User: A glutamate on one strand of my target, a DUF4440 domain-containing protein from Aquabacterium, is ringed by an antibody Fv's heavy-chain loops. How does the Fv sit there?

Target: MATADDTEATFYEALQQGDLERLMTVWADDDEIACVHPGGPRVVGPVAVRAAFEAVLVQGPIDITVHHVRRLEQAHMAVHHVTEVVRAETPEGLQTAYVMATNVYVRTELGWRMVAHHASPGLPQALPDIVEPRGVLH

Starting Fv: VH: EVQLQQSGAELVKPGASVKLSCTASGFSLTKYPIHWVKQRPEQGLEWIGRIDTRKGIIRYDPKFQGKATITADTSSNSAYLQVSSLTSEDTAVYYCARGEPMIAAFAYWGQGTSVTVSS VL: DIQMTQTTSSLSASLGDRVTISCRASQDIIAYLNWYQQKPDGTVKLLIYYASRLLSGVPSRFSGSGSGTDYSLTISNLEQEDVATYFCQQILSEPFTFGGGTKLEIK

A model of the two together, with the target as the first chain:
């Protein structure tokens, strides 16, 4: 994967398709990779991360889109702060949850790979980012 | 509104087969897997298997391989469980439930169908 | 297969009591554990997912805890409507196995 954005697009496409094998191609092969699903525990390592996503994706694909991406990018590392918009059918009709997530990517010899996915519990309303005005000094 | 409506109680003879239905409303079967769960009288819950119509995937607990057949008809938004070669061990309540990917759980259950196998 | 064990099959308690129901997995399930309530009429409801997260609409007197192989469900301030059988379930890997259930009665 040529960029962190390509890696991120593949991650969310795999969730949308419920495609575990494609999802796992996104992750680095490192003992310290980690994920936190909304409301879930932190799991660490490739075996645990795979198990966590497998348990979720067996229950079906996730209707998820990504909004409001804020990027901190370096030569070998990228941090993306995103709002995930997740939809599900409920007794009250189609409902939307807003999940704040931070995704971390590193550049490896095989291309860009995800090393962390951390998602908040979902909220019924989007919270705006509180952004410091440009040029503020300490 | 999300509901899973199951077919009515069945009284069947040993050696026969029975086909139970689970009709979804408020969502499409193409978006969520349907799981089947067995409960014998005064016993616990046993997972039978699941169907994922989007991928055409059917999975069974090995204990139910050959005994249970899970199918679906997306045009009627219904899943089915067929239990074959009935014995007294098949006397149970059978539930369907919707899988929930975000929370890895079964949040919506049908009301259950009672199957009684008697000679 | 992951075996789920609830060693207490029935439990009798008084209104207002605090009760704890235990569940043990045969291997680490990394908190991929659910608690279900089955009412006497057969209705099944999800209470808790990810070992400790209450489903929206579940009374706050229910709580879940545990990690690794050992998990528990606690009901504080027991009410008449809590008369039910409680099942734990591992959802980490197929087959998705349940505990044997704990039947709660009010004396």
């Amino acid at each position: 994967m040529a960029t962190a954005d390509d890696t991120e697009a593949t991650f969310y496409e795999a969730l949308q398709q419920g495609d575990l094998e494609r999802l796992m191609t996104v992750w680095a092969d490192d003992d310290e990779i980690a994920c936190v699903h909304p409301g879930g525990p932190r799991v660490v390592g490739p075996v645990a991360v795979r198990a966590a996503f497998e348990a979720v994706l067996v229950q079906g694909p996730i209707d998820i889109t990504v909004h409001h991406v804020r990027r901190l990018e370096q030569a070998h590392m990228a941090v993306h702060h995103v709002t995930e918009v997740v939809r599900a059918e409920t007794p009250e009709g189609l409902q939307t949850a807003y999940v704040m997530a931070t995704n971390v990517y590193v550049r490896t010899e095989l291309g860009w790979r995800m090393v962390a996915h951390h998602a908040s519990p979902g909220l019924p309303q989007a919270l705006p980012d509180i952004v410091e005005p440009r040029g503020v000094l300490h | 509104e999300v509901q899973l409506q199951q077919s009515g109680a069945e009284l069947v003879k040993p050696g026969a087969s029975v086909k139970l239905s689970c009709t979804a409303s408020g969502f499409s079967l193409t978006k969520y897997p349907i799981h089947w769960v067995k409960q014998r009288p005064e016993q616990g819950l046993e997972w039978i298997g699941r169907i994922d119509t989007r991928k055409g995937i059917i999975r069974y607990d090995p204990k139910f391989q050959g005994k249970a057949t899970i199918t679906a008809d997306t045009s009627s938004n219904s899943a089915y469980l067929q239990v074959s070669s009935l014995t007294s061990e098949d006397t149970a309540v059978y539930y369907c439930a919707r899988g929930e990917p975000m929370i890895a759980a079964f949040a919506y259950w049908g009301q259950g169908t009672s199957v009684t196998v008697s000679s | 297969d992951i075996q789920m064990t609830q060693t207490t099959s029935s439990l009798s308690a008084s209104l207002g009591d605090r009760v704890t129901i235990s569940c043990r997995a045969s291997q680490d399930i990394i908190a991929y554990l659910n608690w279900y309530q089955q009412k006497p009429d057969g209705t099944v409801k999800l209470l808790i997912y990810y070992a400790s997260r209450l489903l929206s609409g579940v009374p706050s007197r229910f709580s879940g805890s545990g990690s690794g192989t050992d998990y528990s469900l606690t009901i504080s301030n027991l009410e008449q409507e809590d008369v039910a059988t409680y099942f734990c379930q591992q959802i980490l890997s197929e087959p998705f196995t349940f505990g044997g259930g704990t039947k709660l009665e009010i004396k």

Reply: That is target E89, numbering sequentially along each chain, and it forms a salt bridge with heavy-chain K31. Heavy-chain loops also cover target Q59, while light-chain loops meet the target's H37 to V43 loop and a neighboring helix. Every structure and binding verdict here comes from computation, not experiment.

User: For the first trial, are H to Y at heavy-chain position 35 and R to S at light-chain position 53 worth it?

Reply: Probably, yes. Binding is predicted to improve, making this the parent, the design that further swaps build on. Heavy-chain Y35 keeps histidine's hydrogen bond to target Q59. Light-chain R53 merely rests against target G39, whereas serine also hydrogen-bonds to its backbone, a plausible benefit that this pair cannot isolate.

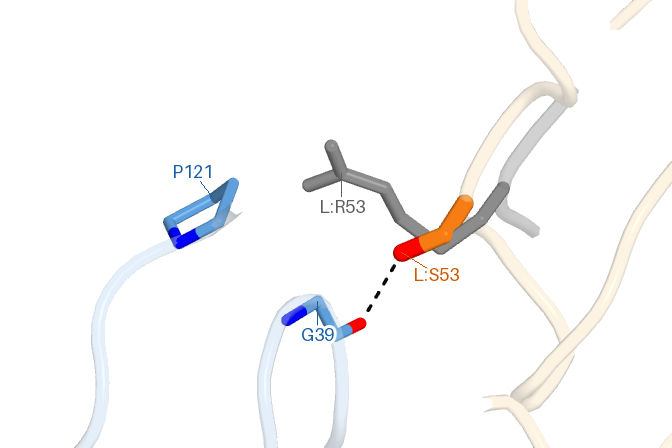
Light-chain R to S at position 53, with the old side chain gray, the new one orange, and target G39 and P121 blue. Throughout, dashed lines are the polar contacts of just the one model drawn; some don't hold up in repeat predictions, and the text doesn't count them.

User: Evaluate Y to F at light-chain position 32 plus F to N at light-chain position 96.

Reply: The pair is predicted to outperform the parent and is carried forward. Without its hydroxyl, the light-chain ring stays against target A52 and A55 and trades P41 for H37. Light-chain N96 gives up phenylalanine's contact with target V58, so that contact seems dispensable.

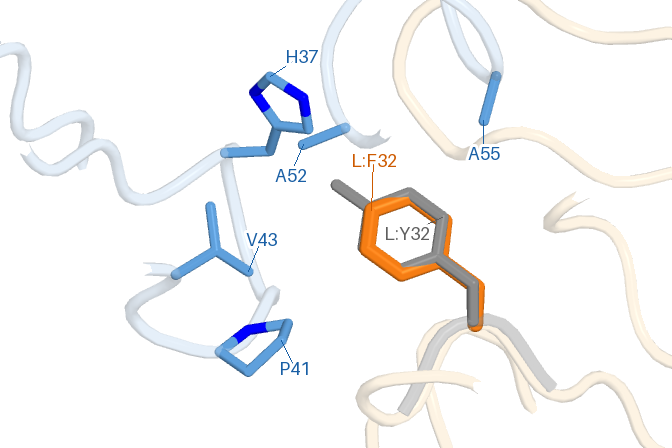
Light-chain Y to F at position 32, with target H37, P41, A52 and A55.

User: True or false: heavy-chain Y to D at position 35 with G to S at position 99 would impair recognition.

Reply: True, severely, in the prediction. No reliable pose emerges. In the parent, heavy-chain Y35 hydrogen-bonds to target Q59 and heavy-chain G99 grazes it. A buried charge or added bulk there could be responsible.

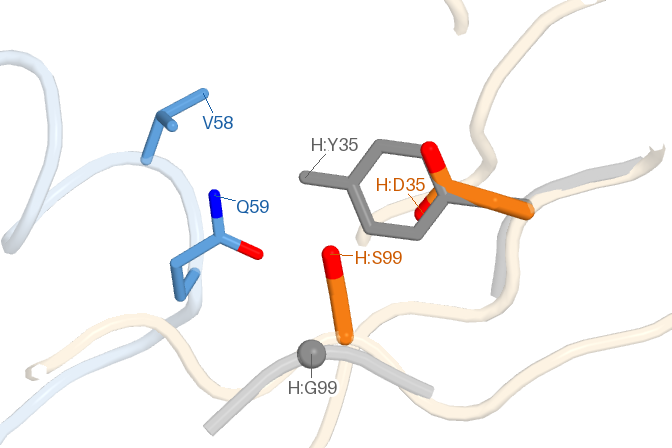
Both heavy-chain swaps, at positions 35 and 99, overlaid on the parent's pose beside target V58 and Q59.

User: Are heavy-chain F to Y at position 27 and R to P at position 98 expected to increase affinity?

Reply: No; a decrease is expected. Tyrosine extends the ring's contact from target E89 to T90 and P91, but proline cannot supply arginine's hydrogen bond to the E89 backbone. Heavy-chain V2 also loses its backbone bond to target T90. Those losses may outweigh the added packing.

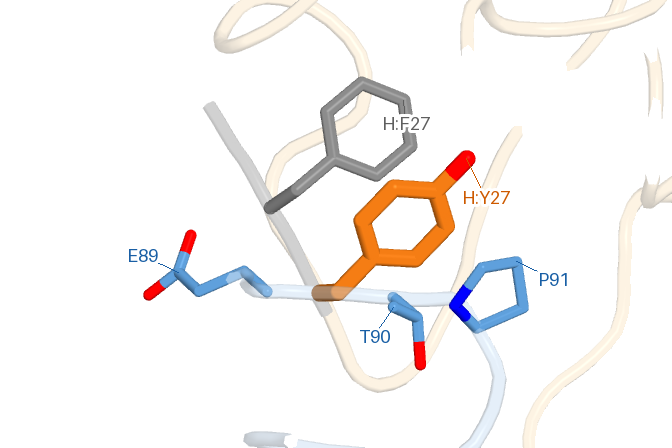
Heavy-chain F to Y at position 27, with target E89, T90 and P91.

User: I'm thinking about Y back to H at heavy-chain position 35. Worth it?

Reply: Probably, yes. A gain is predicted, and this becomes the parent. Both residues hydrogen-bond to target Q59, but with the smaller histidine, heavy-chain P101 also reaches target V56, suggesting a closer fit. By inference, the first trial's gain comes from light-chain S53.

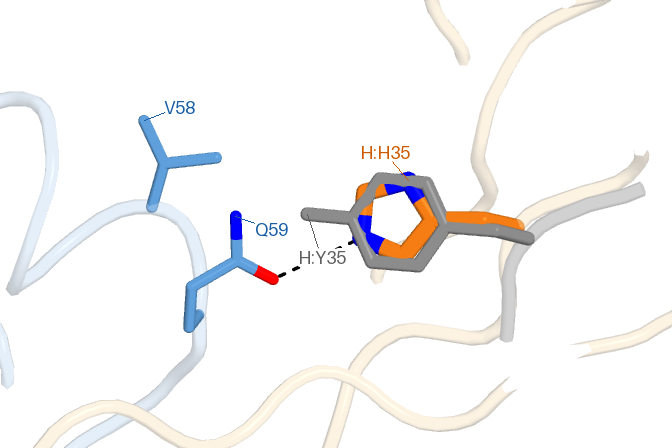
Heavy-chain Y to H at position 35, with target V58 and Q59.

User: How do heavy-chain Y to F at position 32 and P to L at position 101 compare with the parent?

Reply: They are predicted to underperform it badly, with no dependable pose. Phenylalanine lacks the hydroxyl of a tyrosine that hydrogen-bonds to target E89's side chain and backbone. Leucine may fit poorly where compact proline nestles against target V56, Q59, G60 and I62.

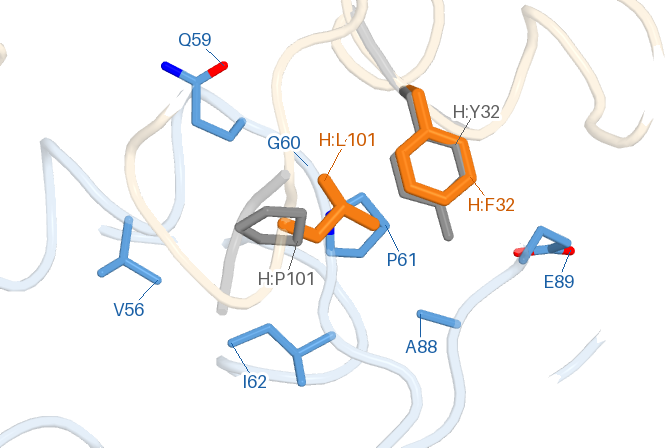
The heavy-chain swaps at positions 32 and 101, overlaid on the parent's pose near target V56, Q59, I62 and E89.

User: True or false: F to P at heavy-chain position 27 with Y to I at light-chain position 49 would impair recognition.

Reply: True, weaker binding is predicted. Proline still touches target E89, but heavy-chain E1 loses target P91, and heavy-chain V2 its backbone bond to target T90, perhaps because proline shifts the chain's beginning. The light-chain framework swap also removes a glancing contact with target P38.

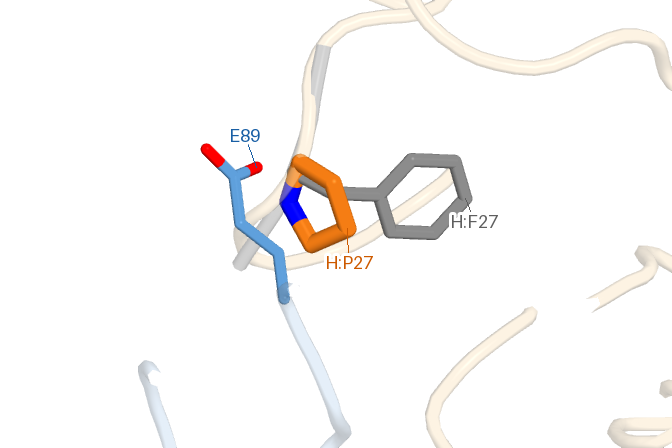
Heavy-chain F to P at position 27, with target E89.

User: Should heavy-chain P to I at position 33 and Y to K at position 108 raise affinity?

Reply: No; a decrease is expected. Isoleucine keeps proline's contact with target Q59, but lysine loses tyrosine's packing against target P91, and heavy-chain V2's backbone bond goes again. Aromatic faces suit proline rings, so flexible, charged lysine may be a poor substitute.

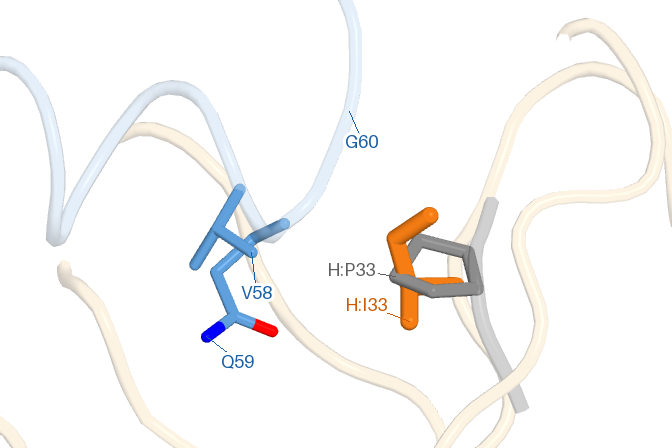
Heavy-chain P to I at position 33, with target V58, Q59 and G60.

User: Is A to E at heavy-chain position 104 worth a trial?

Reply: Probably not; binding is predicted to fall sharply, and the complex cannot be placed reliably. Alanine sits against target V56. This lone swap suggests that the snug, nonpolar spot cannot accommodate a longer, charged side chain.

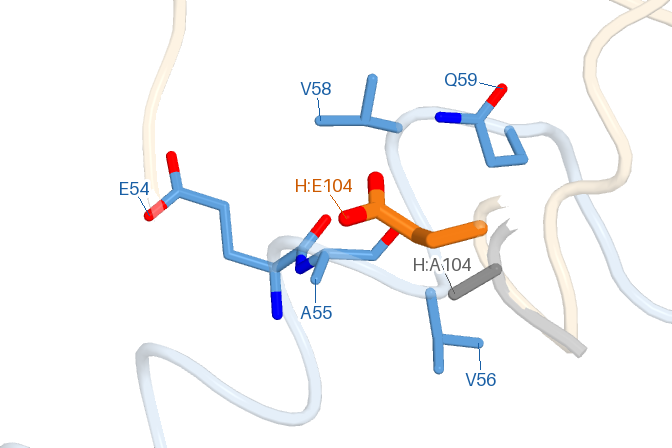
Heavy-chain A to E at position 104, overlaid on the parent's pose near target E54, A55 and V56.

User: Evaluate heavy-chain P to W at position 33 with M to V at position 102.

Reply: The pair is predicted to fall far below the parent, without a trustworthy pose. Tryptophan may crowd target Q59, where proline rests. Short, branched valine may fail to span target P38, I62 and V86 as methionine does. Either could be responsible.

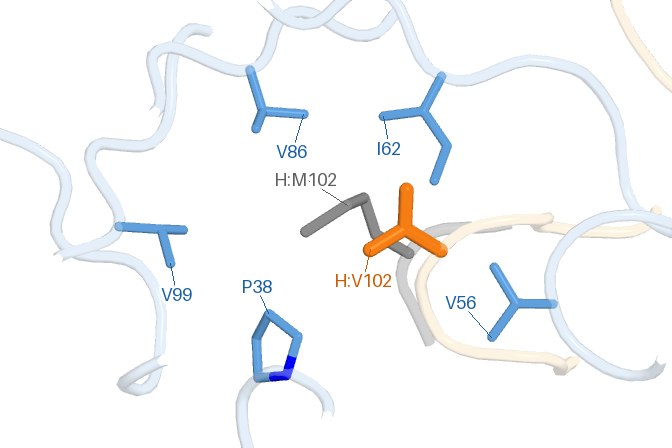
Heavy-chain M to V at position 102, overlaid on the parent's pose near target P38, I62 and V86.

User: True or false: light-chain F to Y at position 32 with S to R at position 53 would impair recognition.

Reply: True; a large loss is predicted. Tyrosine gains a hydrogen bond to target H37, but light-chain Y50 stops touching that histidine. Arginine brushes target G39 and P121 but forfeits serine's backbone bond. This supports the parent's two residues together, without separating them.

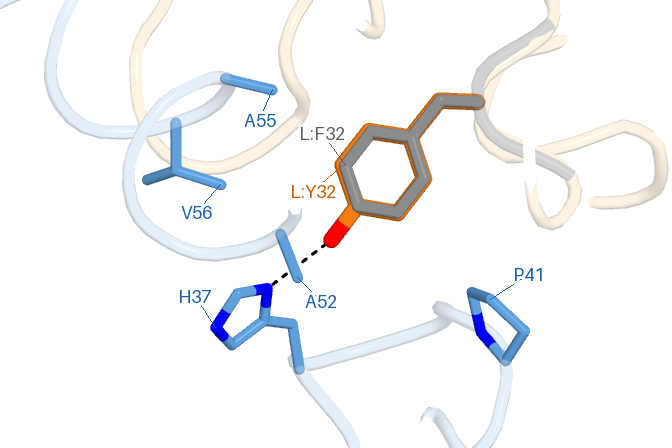
Light-chain F to Y at position 32, with target H37, P41, A52 and A55.

User: Are heavy-chain F to R at position 27 and R to N at position 54 expected to increase affinity?

Reply: No; little change is expected, and the parent stays. Heavy-chain R27 leaves target E89, and heavy-chain K31 loses its salt bridge. Asparagine drops the bond to target Q17's backbone and only skims P61. New hydrogen bonds may compensate, from heavy-chain K55 and Y108 to the backbones of target L57 and E89, respectively.

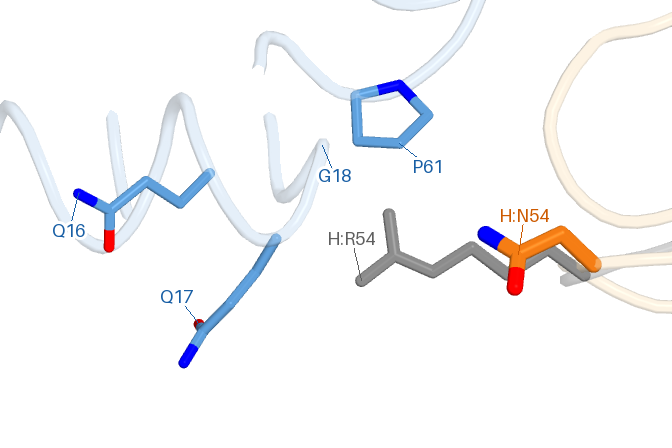
Heavy-chain R to N at position 54, with target Q17, G18 and P61.

User: What about A to G at heavy-chain position 104 with L to P at light-chain position 92? Worth it?

Reply: Probably not; a steep drop is predicted. Glycine only grazes target V56, where alanine packs, and proline loses leucine's contact with target A51. Heavy-chain P101 also slips off target V56 and I62. Thinner nonpolar packing along the helix is a likely cause.

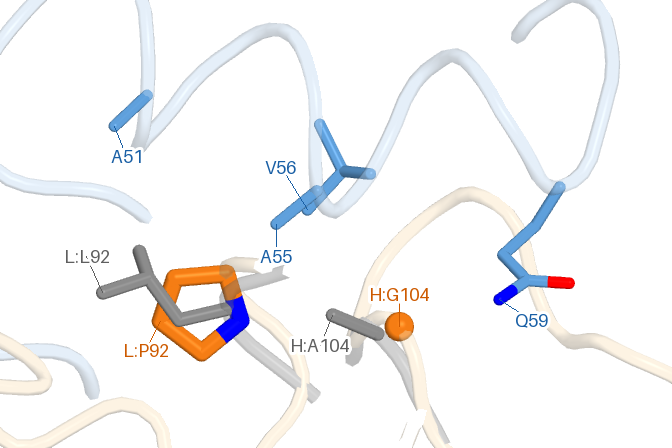
The swaps at heavy-chain position 104 and light-chain position 92, with target A51, A55, V56 and Q59.

User: Compare P to G at heavy-chain position 101 plus Y to F at light-chain position 50 against the parent.

Reply: Predicted binding is far worse, and the pose is uncertain. Glycine removes the ring lying against target V56 and I62 and may loosen the heavy-chain loop. Light-chain Y50 lies along target H37 and G39 to P41, packing that phenylalanine could in principle keep, though its effect is not isolated.

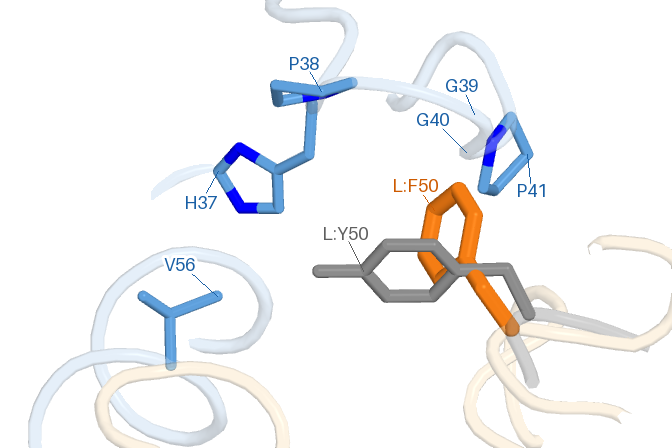
Light-chain Y to F at position 50, overlaid on the parent's pose beside target H37 to P41.

User: True or false: heavy-chain G to K at position 26 with P to T at position 101 would impair recognition.

Reply: True, greatly, by prediction. No convincing pose forms. Heavy-chain G26 hardly reaches target E89, though its flexibility may matter. Threonine replaces rigid proline with a polar, branched side chain beside target V56 and I62, possibly spoiling the fit.

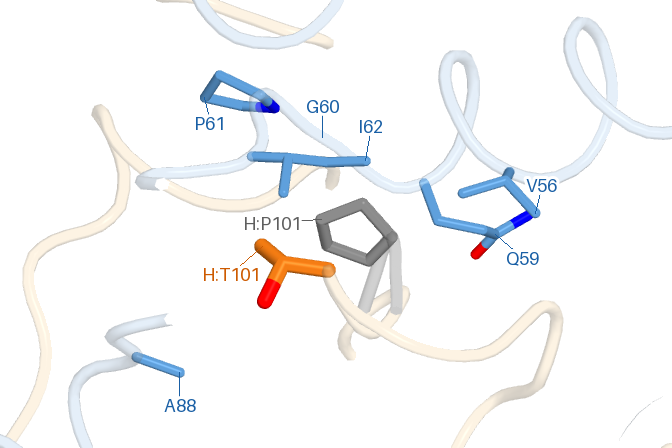
Heavy-chain P to T at position 101, with target V56, Q59, G60 and I62.

User: Which design comes out best, and what does this target want?

Reply: The current parent, predicted to bind far better than the start, with a confidently modelled interface. It retains only light-chain swaps: Y to F at position 32, R to S at position 53 and F to N at position 96.

Final Fv: VH: EVQLQQSGAELVKPGASVKLSCTASGFSLTKYPIHWVKQRPEQGLEWIGRIDTRKGIIRYDPKFQGKATITADTSSNSAYLQVSSLTSEDTAVYYCARGEPMIAAFAYWGQGTSVTVSS VL: DIQMTQTTSSLSASLGDRVTISCRASQDIIAFLNWYQQKPDGTVKLLIYYASSLLSGVPSRFSGSGSGTDYSLTISNLEQEDVATYFCQQILSEPNTFGGGTKLEIK

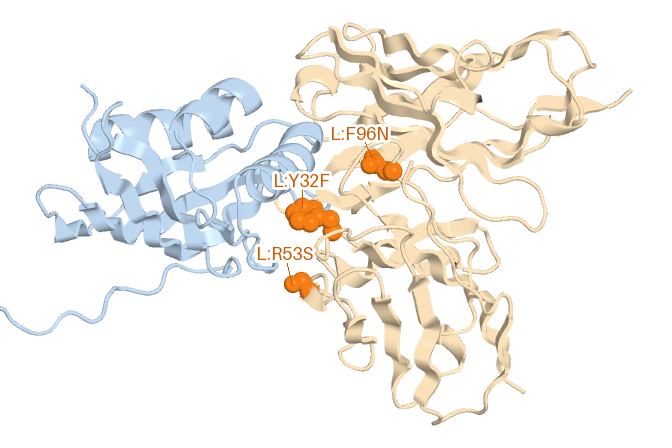
The whole final complex, target pale blue and binder pale orange, with side chains that differ from the start as orange spheres.

The predictions favor closely fitting nonpolar residues in the third heavy-chain loop: rigid P101 and small A104 against target V56, and long M102 reaching target P38, I62 and V86. Around them, they favor heavy-chain H35 bonding to target Q59, heavy-chain Y32 and R98 bonding to target E89, and heavy-chain V2 and aromatic Y108 against target P91. Light-chain preferences are F32 and Y50 rings beside target H37, small polar S53 at target G39's backbone, and nonpolar L92 on target A51.

They disfavor glutamate at heavy-chain position 104 and prefer histidine to tyrosine at heavy-chain position 35, both shown by single swaps. Paired swaps argue, less directly, against replacing heavy-chain P101, shortening heavy-chain M102, or disturbing the backbone bond between heavy-chain V2 and target T90.